# Swapping residues in an antibody Fv against CopZ

The target is the copper chaperone CopZ from Bacteroidota.

Target sequence: MYADTKQILIFKTNIRTPKDHHAVKNSLDTHQQISQWNIDMQDVDCVLRIESYQVKTHEIIALINSQGYQCSELE

Starting Fv: VH: EVQLVQSGAEVKKPGESLKISCKGSGYNLRNIQMGWVRQMPGKGLEWMGIISLFRGRTRYSPSFQGQVTISADKSITTAYLQWSSLKASDTAMYYCAREDWTSNGYNIKLWGQGTLVTVSS VL: DIVMTQTPLSSPVTLGQPASISCRSSQSLLNYDGKNRLSWLQQRPGQPPRLLIYEASNRLSGVPDRFSGSGAGTDFTLKISRVEAEDVGVYYCMQNVQLPRTFGGGTKVEIK

A model of the two together, with the target as the first chain:
């Protein structure tokens, strides 16, 4: 049995401004399975980074979309 | 545990090309951005640019845009700094630095040992 | 570009006495997430830089507690409460709130 390994998921978003960041902050902060997150709004793709043991990409996409923002997996 | 290992010192003549490397190790390339920092003899630190290893996206300091090429080979966790035509003023120590995009934001946590480049007639 | 200004340029210190280094930025380093994106680096003679303090006041694991960072916005301070011989070197502040990353000019700490 291997020790639990955090997964890193990255997404392209349109979360561009401090207001946009504020709009998603509570949903990401309170998610029980997200260990850490941040958004590089200096990147042209406004990259969202998620640390998690078990969260799936579709869950993050659905969460961000529910806040009114675009989100797709960066591969 | 994790270290950045840079290629060895170089002695070159003006007009020659050069490509130096910085090999990292590790997990989750999605977190890793490799930066290059110049330190001219007796001078301070100058940020040159950064590359996302996973995405291959490069961003340069305006002072270095068009002067050097930053590239990467993610299959071996390696970043490169390259000159097409060296000048004597390129004589300096060049550090690679790993920015981790982690829970503590962007931090330059790891530094390579440096690559001394000497360019002289 | 954010200009980072360090003072003093040189800080000769008697062994065991405190040292204080100031860093001022041309723009606020307070990020939208409430964190001040200011780091302190140490470069011992002949060595690469190493990170001491991130986010203005957080010591990296393994950094002695005699190093402390403080400040917010545009004014930041690194203090060494009791300078030891191994603390000799050049200290840099660096901002990482935006690209390009920019460094202060450095402060040389030496034993007098």
């Amino acid at each position: 049995m291997y020790a639990d390994t955090k997964q890193i998921l990255i997404f392209k978003t349109n979360i561009r401004t401090p207001k946009d960041h504020h709009a998603v902050k509570n949903s990401l902060d309170t998610h029980q399975q997200i260990s850490q997150w941040n958004i590089d709004m200096q990147d042209v793709d406004c990259v969202l980074r998620i640390e998690s043991y078990q969260v799936k990409t579709h869950e993050i996409i659905a969460l961000i979309n529910s806040q009114g923002y675009q989100c797709s997996e960066l591969e | 545990e994790v270290q950045l290992v840079q290629s060895g010192a170089e002695v070159k003549k003006p007009g020659e090309s050069l490509k130096i490397s910085c090999k990292g190790s590790g997990y989750n390339l999605r977190n890793i951005q490799m930066g290059w920092v110049r330190q001219m003899p007796g001078k301070g630190l100058e940020w040159m640019g950064i590359i996302s290893l996973f995405r291959g996206r490069t961003r340069y300091s305006p002072s270095f845009q068009g002067q050097v090429t930053i590239s990467a080979d993610k299959s071996i966790t390696t970043a490169y700094l390259q000159w097409s035509s060296l000048k004597a003023s390129d004589t300096a120590m060049y550090y690679c630095a790993r920015e981790d995009w982690t829970s503590n934001g962007y931090n330059i946590k790891l530094w390579g040992q440096g690559t001394l480049v000497t360019v002289s007639s | 570009d954010i200009v980072m200004t360090q003072t003093p340029l040189s800080s000769p210190v008697t062994l065991g006495q405190p040292a204080s280094i100031s860093c001022r930025s041309s723009q606020s380093l307070l990020n939208y997430d409430g964190k001040n994106r200011l780091s302190w680096l140490q470069q011992r003679p002949g060595q690469p830089p190493r990170l001491l303090i991130y986010e203005a006041s957080n010591r990296l694991s393994g950094v002695p507690d005699r190093f402390s960072g403080s400040g917010a916005g545009t004014d930041f301070t690194l203090k060494i409460s009791r300078v030891e011989a191994e603390d000799v070197g050049v200290y840099y502040c660096m901002q990482n709130v935006q690209l390009p990353r920019t460094f202060g000019g450095g402060t040389k700490v030496e034993i007098k």

Every complex described here is a computer model, and every outcome is a prediction drawn from those models rather than a measurement.

## H:W101F

H:W101, in CDR-H3, rests against target residues N38, D40, V47 and R49, with a backbone hydrogen bond to R49. (H: and L: mark the binder's heavy and light chains, each numbered sequentially; target residues have no prefix.) How would a swap to the smaller phenylalanine change the interaction?

Result: It likely wouldn't change predicted binding. The starting design remains the template, the best design so far.

Phenylalanine still touches N38 and R49, and H:R30 gains a backbone hydrogen bond to R49. One ring seems sufficient here.

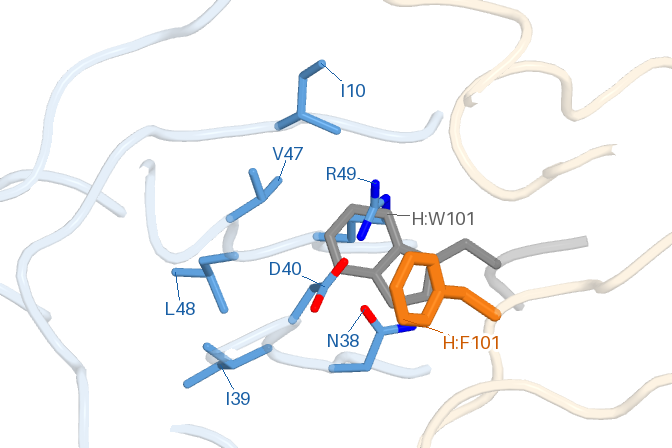
H:W101F near N38, D40, V47 and R49, with the old side chain in gray, the new one in orange and target residues in blue. These views use one predicted model apiece and draw its polar contacts as dashes; the text goes by what most predictions agree on, which may be fewer bonds.

## H:R55N

In CDR-H2, H:R55 lies against I10 and L74 and forms salt bridges with D43 and D45. Does a neutral asparagine hurt or help binding?

Result: It hurts, according to the prediction, and arginine stays.

The model cannot place this variant reliably, so its contacts offer no explanation.

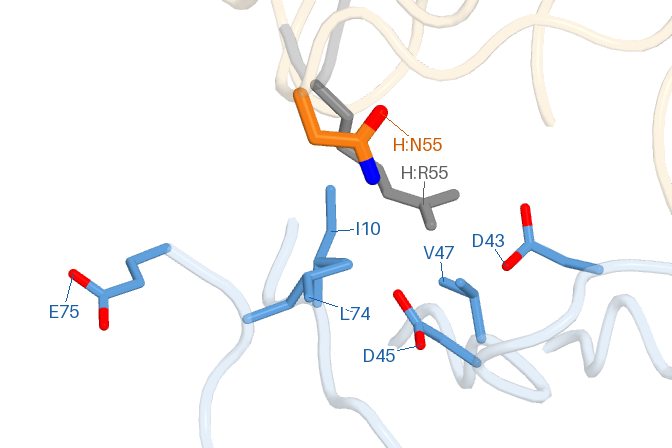
H:R55N beside I10, D43, D45 and L74.

## H:R59K

H:R59, also in CDR-H2, pairs with the acidic D40 and D43. Is the lysine variant predicted to strengthen or weaken binding?

Result: Neither; predicted binding stays about the same, and the template is unchanged.

Lysine makes no lasting contact with the target. Since losing both salt bridges costs so little, a positive charge near this acidic stretch may matter more than exact pairing.

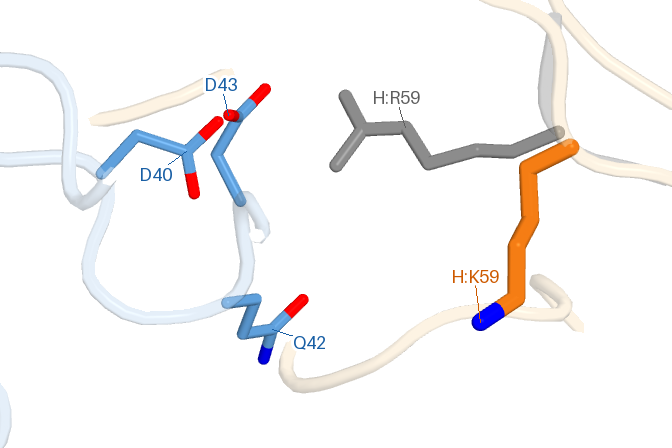
H:R59K with D40, Q42 and D43.

## H:S103N

H:S103 in CDR-H3 sits against Q36, on a target strand. Would the larger asparagine make the Fv bind any differently?

Result: No, essentially no differently in the model. Serine is retained.

Asparagine only grazes Q36, while H:R30 picks up a backbone hydrogen bond to R49. The Q36 contact probably contributes little from this position.

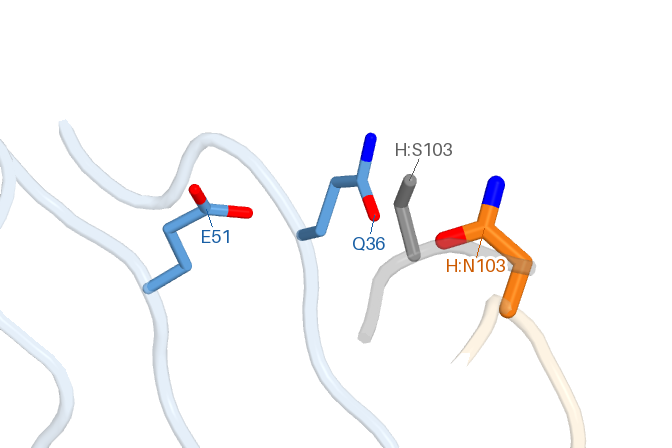
H:S103N near Q36 and E51.

## H:S52D

H:S52 in CDR-H2 has no consistent partner on the target. How would a negatively charged aspartate change the interaction?

Result: It is predicted to strengthen it, and H:S52D joins the template.

Aspartate forms a salt bridge with R49. Giving that strand arginine an opposite charge appears to outweigh two losses: the contact of H:R55 with L74, and the backbone hydrogen bond between L:V97 and Q42.

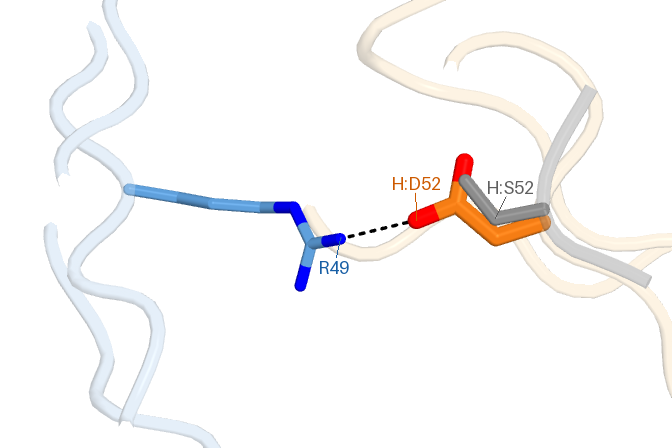
H:S52D next to R49.

## H:R55T

In this template, H:R55 bridges to D43 and D45 but also sits close to the like-charged R49. Does threonine hurt or help?

Result: Neither, by the prediction, so the swap is set aside.

Threonine just brushes D43, R49 and L74. Elsewhere, H:R30 gains a hydrogen bond to the I8 backbone, H:W101 reaches Q36 and E51, and L:Y32 loses its hydrogen bond to the I39 backbone. The gains, with less repulsion from R49, may offset the lost bridges. Asparagine fared worse, but on a different template.

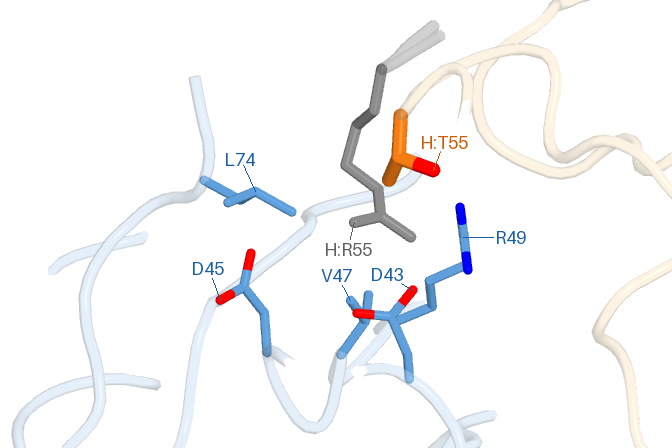
H:R55T among D43, D45, R49 and L74.

## H:R57E

H:R57 in CDR-H2 makes a salt bridge with D43, and glutamate reverses its charge. Is this variant predicted to strengthen or weaken binding?

Result: Predicted to weaken it. The template keeps H:R57.

Glutamate makes only glancing contact with D43 and V44. The bridge is gone, and a loop carrying D43 and D45 probably repels another acid.

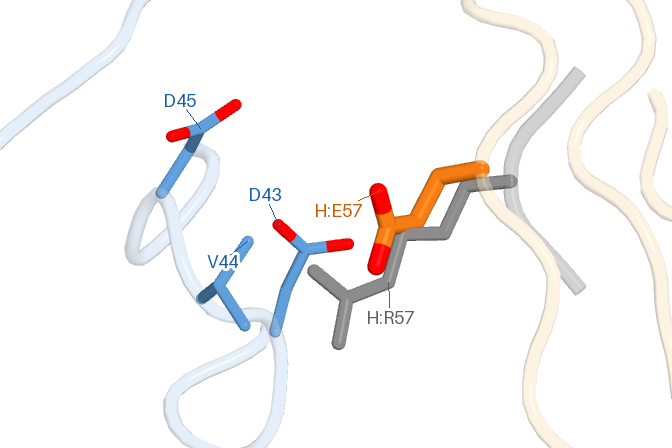
H:R57E by D43, V44 and D45.

## H:R59S

H:R59 now pairs with D40. Would a small, uncharged serine leave the Fv binding any differently from the template?

Result: Yes, more weakly in the model, so the swap is dropped.

Serine finds no stable contact, and H:R57 also loses its bridge to D43. Lysine lacked contacts too, yet was tolerated in the starting design, which points to positive charge as the useful property.

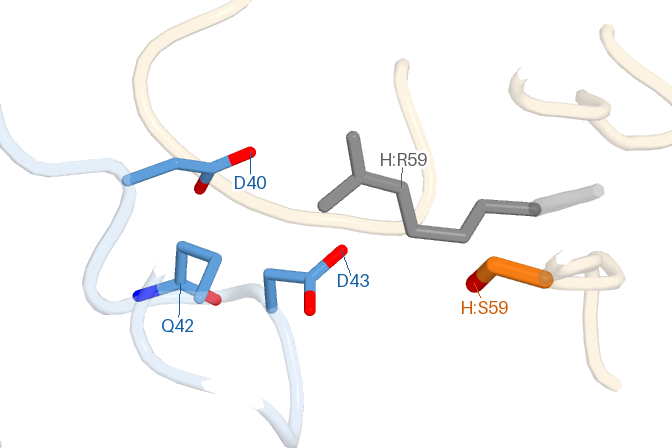
H:R59S near D40, Q42 and D43.

## H:R59D

Aspartate replaces the same arginine, the partner of D40, with an acid. How would that change the interaction?

Result: It would be expected to weaken it. H:R59 stays.

Aspartate does not engage the target, and the bridge from H:R57 to D43 again disappears, although H:N31 gains contact with I8. This fits a preference for positive charge opposite the target's aspartates.

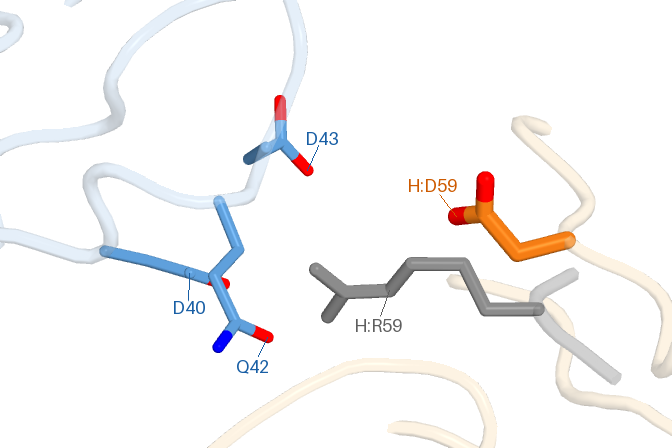
H:R59D with D40, Q42 and D43.

## H:W101E

In the current template, H:W101 lies against I8, W37, N38, R49 and I50, with a backbone hydrogen bond to N38. Does glutamate hurt or help?

Result: It hurts predicted binding badly and is not carried forward.

No dependable arrangement emerges for this variant. A plausible reading is that a flexible, charged side chain cannot replace a ring covering the strands, even with the positive R49 nearby.

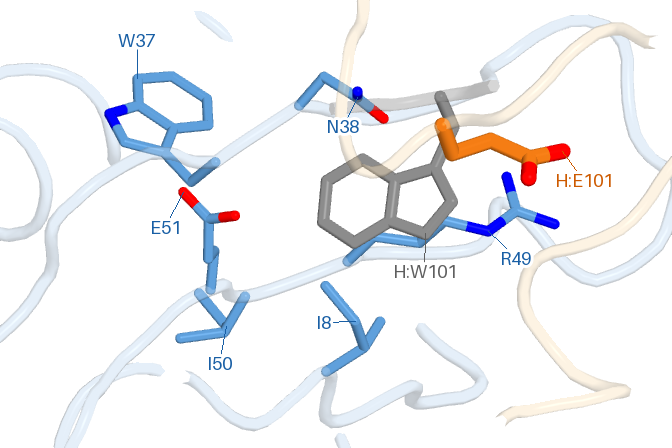
H:W101E, with the variant overlaid on the earlier design's pose, near I8, W37, N38, R49 and I50.

## H:R30F

H:R30 in CDR-H1 leans on two hydrophobic strand residues, I8 and I10. Is the phenylalanine variant predicted to strengthen or weaken binding?

Result: Predicted to weaken it, so arginine remains.

The binder shifts on the target, and the ring meets I8, Q36, W37, N38, R49, I50 and E51. Some contacts appear elsewhere, but H:W101 leaves R49, H:F54 leaves E75, and L:Y32 loses its bond to I39. The ring's broad contact may come at the price of a poorer overall fit.

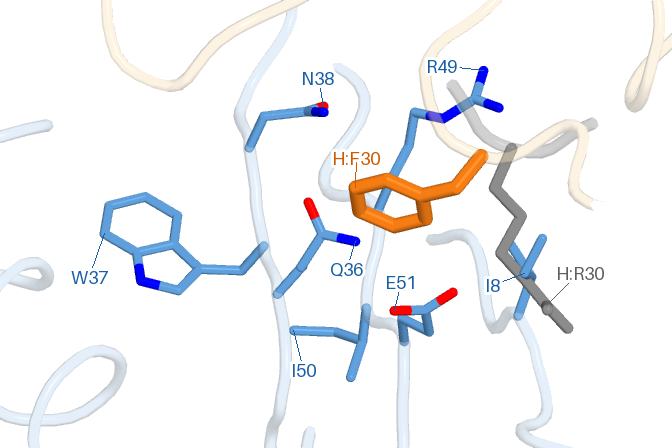
H:R30F, with the old binder overlaid on the new pose, beside I8, Q36, N38, R49 and E51.

## H:W101F alongside H:S52D

Phenylalanine returns, now with H:D52 present. The tryptophan it replaces touches I8, W37, N38, R49 and I50. Would the Fv bind any differently?

Result: Yes, more strongly, the model predicts. H:W101F enters the template.

Phenylalanine rests on R49 alone. H:R30 gains a hydrogen bond to the I8 backbone and H:N31 meets I8, while L:Y32 loses its bond to I39. The smaller ring may let CDR-H1 settle against the strand. The same swap was neutral before H:S52D, so its value appears to depend on that neighbor at R49.

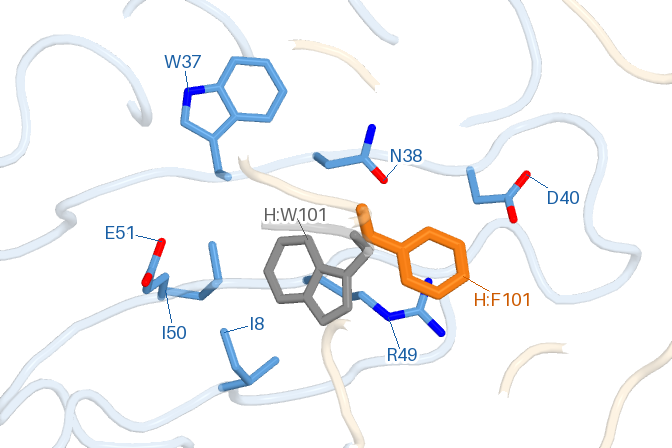
H:W101F among I8, W37, N38, R49 and I50.

## H:R30H

H:R30 now touches I8 and I10, hydrogen bonds to the I8 backbone, has a backbone hydrogen bond to R49 and forms a salt bridge with E75. How would histidine change the interaction?

Result: It would weaken it sharply in the prediction. The template stands.

Histidine keeps the I8 packing and the R49 bond, and adds a hydrogen bond to E51. It gives up I10, E75 and the I8 backbone, and H:F101 comes off R49. Arginine's reach and charge seem hard for a short ring to reproduce.

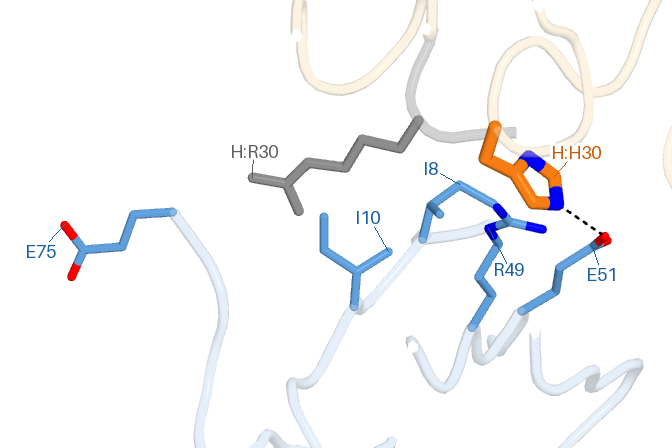
H:R30H with I8, I10, R49, E51 and E75.

## H:Y106P

H:Y106 in CDR-H3 forms a hydrogen bond with N38. Does proline hurt or help?

Result: It hurts computed binding, and tyrosine is kept.

Proline has no persistent contact with the target. The missing hydrogen bond is one likely cost, and proline's restricted backbone could also distort the loop.

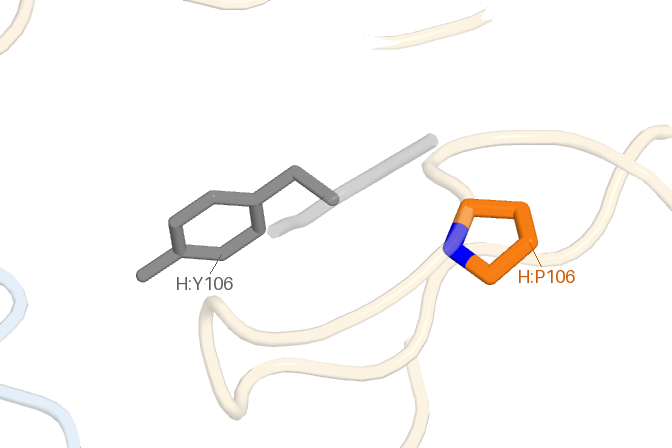
H:Y106P, with the old binder overlaid on the new pose and no target residue near enough to draw.

## H:R30Y

Here tyrosine, a ring with a hydroxyl group, replaces the arginine that contacts I8, I10, R49 and E75. Is this variant predicted to strengthen or weaken binding?

Result: Predicted to weaken it greatly. H:R30 stays.

Tyrosine retains the I8 packing and the backbone bond to R49 but, like histidine, loses I10, E75 and the I8 hydrogen bond. New contacts from H:F101 to N38 and L:V97 to Q42 do not compensate. All three rings tried here lose I10, suggesting that the site suits a long, flexible side chain.

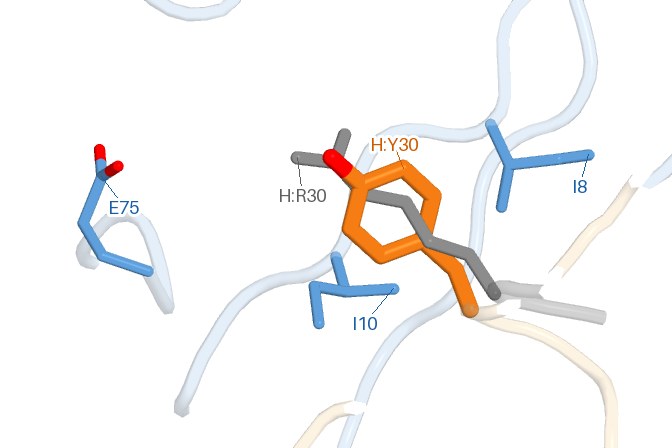
H:R30Y near I8, I10 and E75.

## H:F101S

The ring of H:F101 lies against R49. Would serine leave the Fv binding any differently?

Result: Yes, more weakly, as modeled. Phenylalanine is retained.

Serine still touches R49 and makes a backbone hydrogen bond to N38, but H:R30 loses its bond to the I8 backbone. Together with the glutamate variant, this suggests that an aromatic face covers R49 better than a polar side chain does.

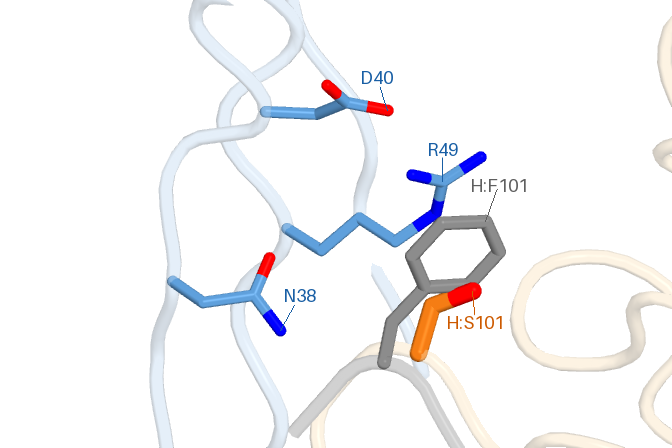
H:F101S beside N38, D40 and R49.

## H:T102M

H:T102 in CDR-H3 touches W37 and hydrogen bonds to E51. How would the longer, nonpolar methionine change the interaction?

Result: It would strengthen it, by the prediction, and the template takes on H:T102M.

Methionine stretches across I8, Q36, R49, I50 and E51. Burying more of the strand surface probably outweighs losing threonine's hydrogen bond and the backbone bond between H:R30 and R49.

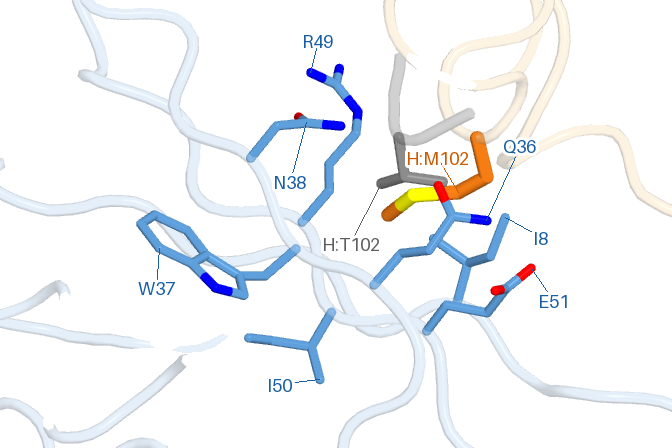
H:T102M among I8, Q36, R49, I50 and E51.

## H:S52D + H:W101F + H:T102M

The best design overall carries these three swaps and is predicted to bind far better than the starting Fv. Confidence in its modeled interface is moderate.

Final Fv: VH: EVQLVQSGAEVKKPGESLKISCKGSGYNLRNIQMGWVRQMPGKGLEWMGIIDLFRGRTRYSPSFQGQVTISADKSITTAYLQWSSLKASDTAMYYCAREDFMSNGYNIKLWGQGTLVTVSS VL: DIVMTQTPLSSPVTLGQPASISCRSSQSLLNYDGKNRLSWLQQRPGQPPRLLIYEASNRLSGVPDRFSGSGAGTDFTLKISRVEAEDVGVYYCMQNVQLPRTFGGGTKVEIK

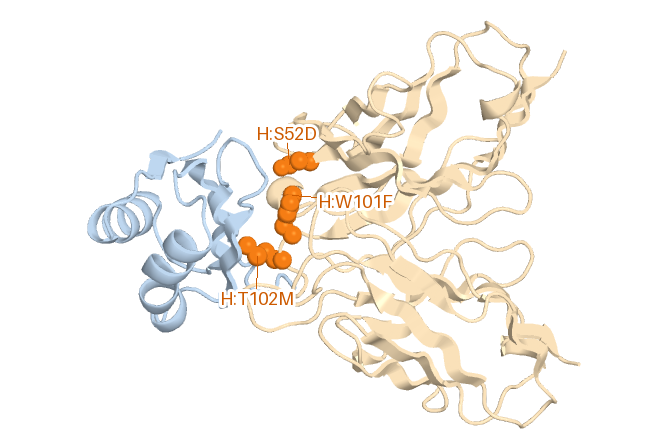
The whole final complex, with CopZ in pale blue, the binder in pale orange and the side chains changed from the start as orange spheres.

## What CopZ wants from a binder

The predictions favor surrounding the target's R49 with complementary chemistry: aspartate at H:52 for a salt bridge, an aromatic ring at H:101, and a long nonpolar side chain at H:102 to cover the neighboring strands. With H:D52 present, phenylalanine is preferred to tryptophan. The models also favor arginine at H:30, lying along I8 and I10.

Opposite D40, D43 and D45, they favor positive charge in CDR-H2, especially at H:57 and H:59. The evidence at H:55 is mixed, since threonine is tolerated on one template and asparagine is costly on another. H:N31, H:F54, L:Y32 and L:L99 complete the modeled interface, but their preferences are untested.

The swaps to avoid, on these predictions, are rings at H:30, acids at H:57 or H:59, serine at H:59, glutamate or serine at H:101, and proline at H:106.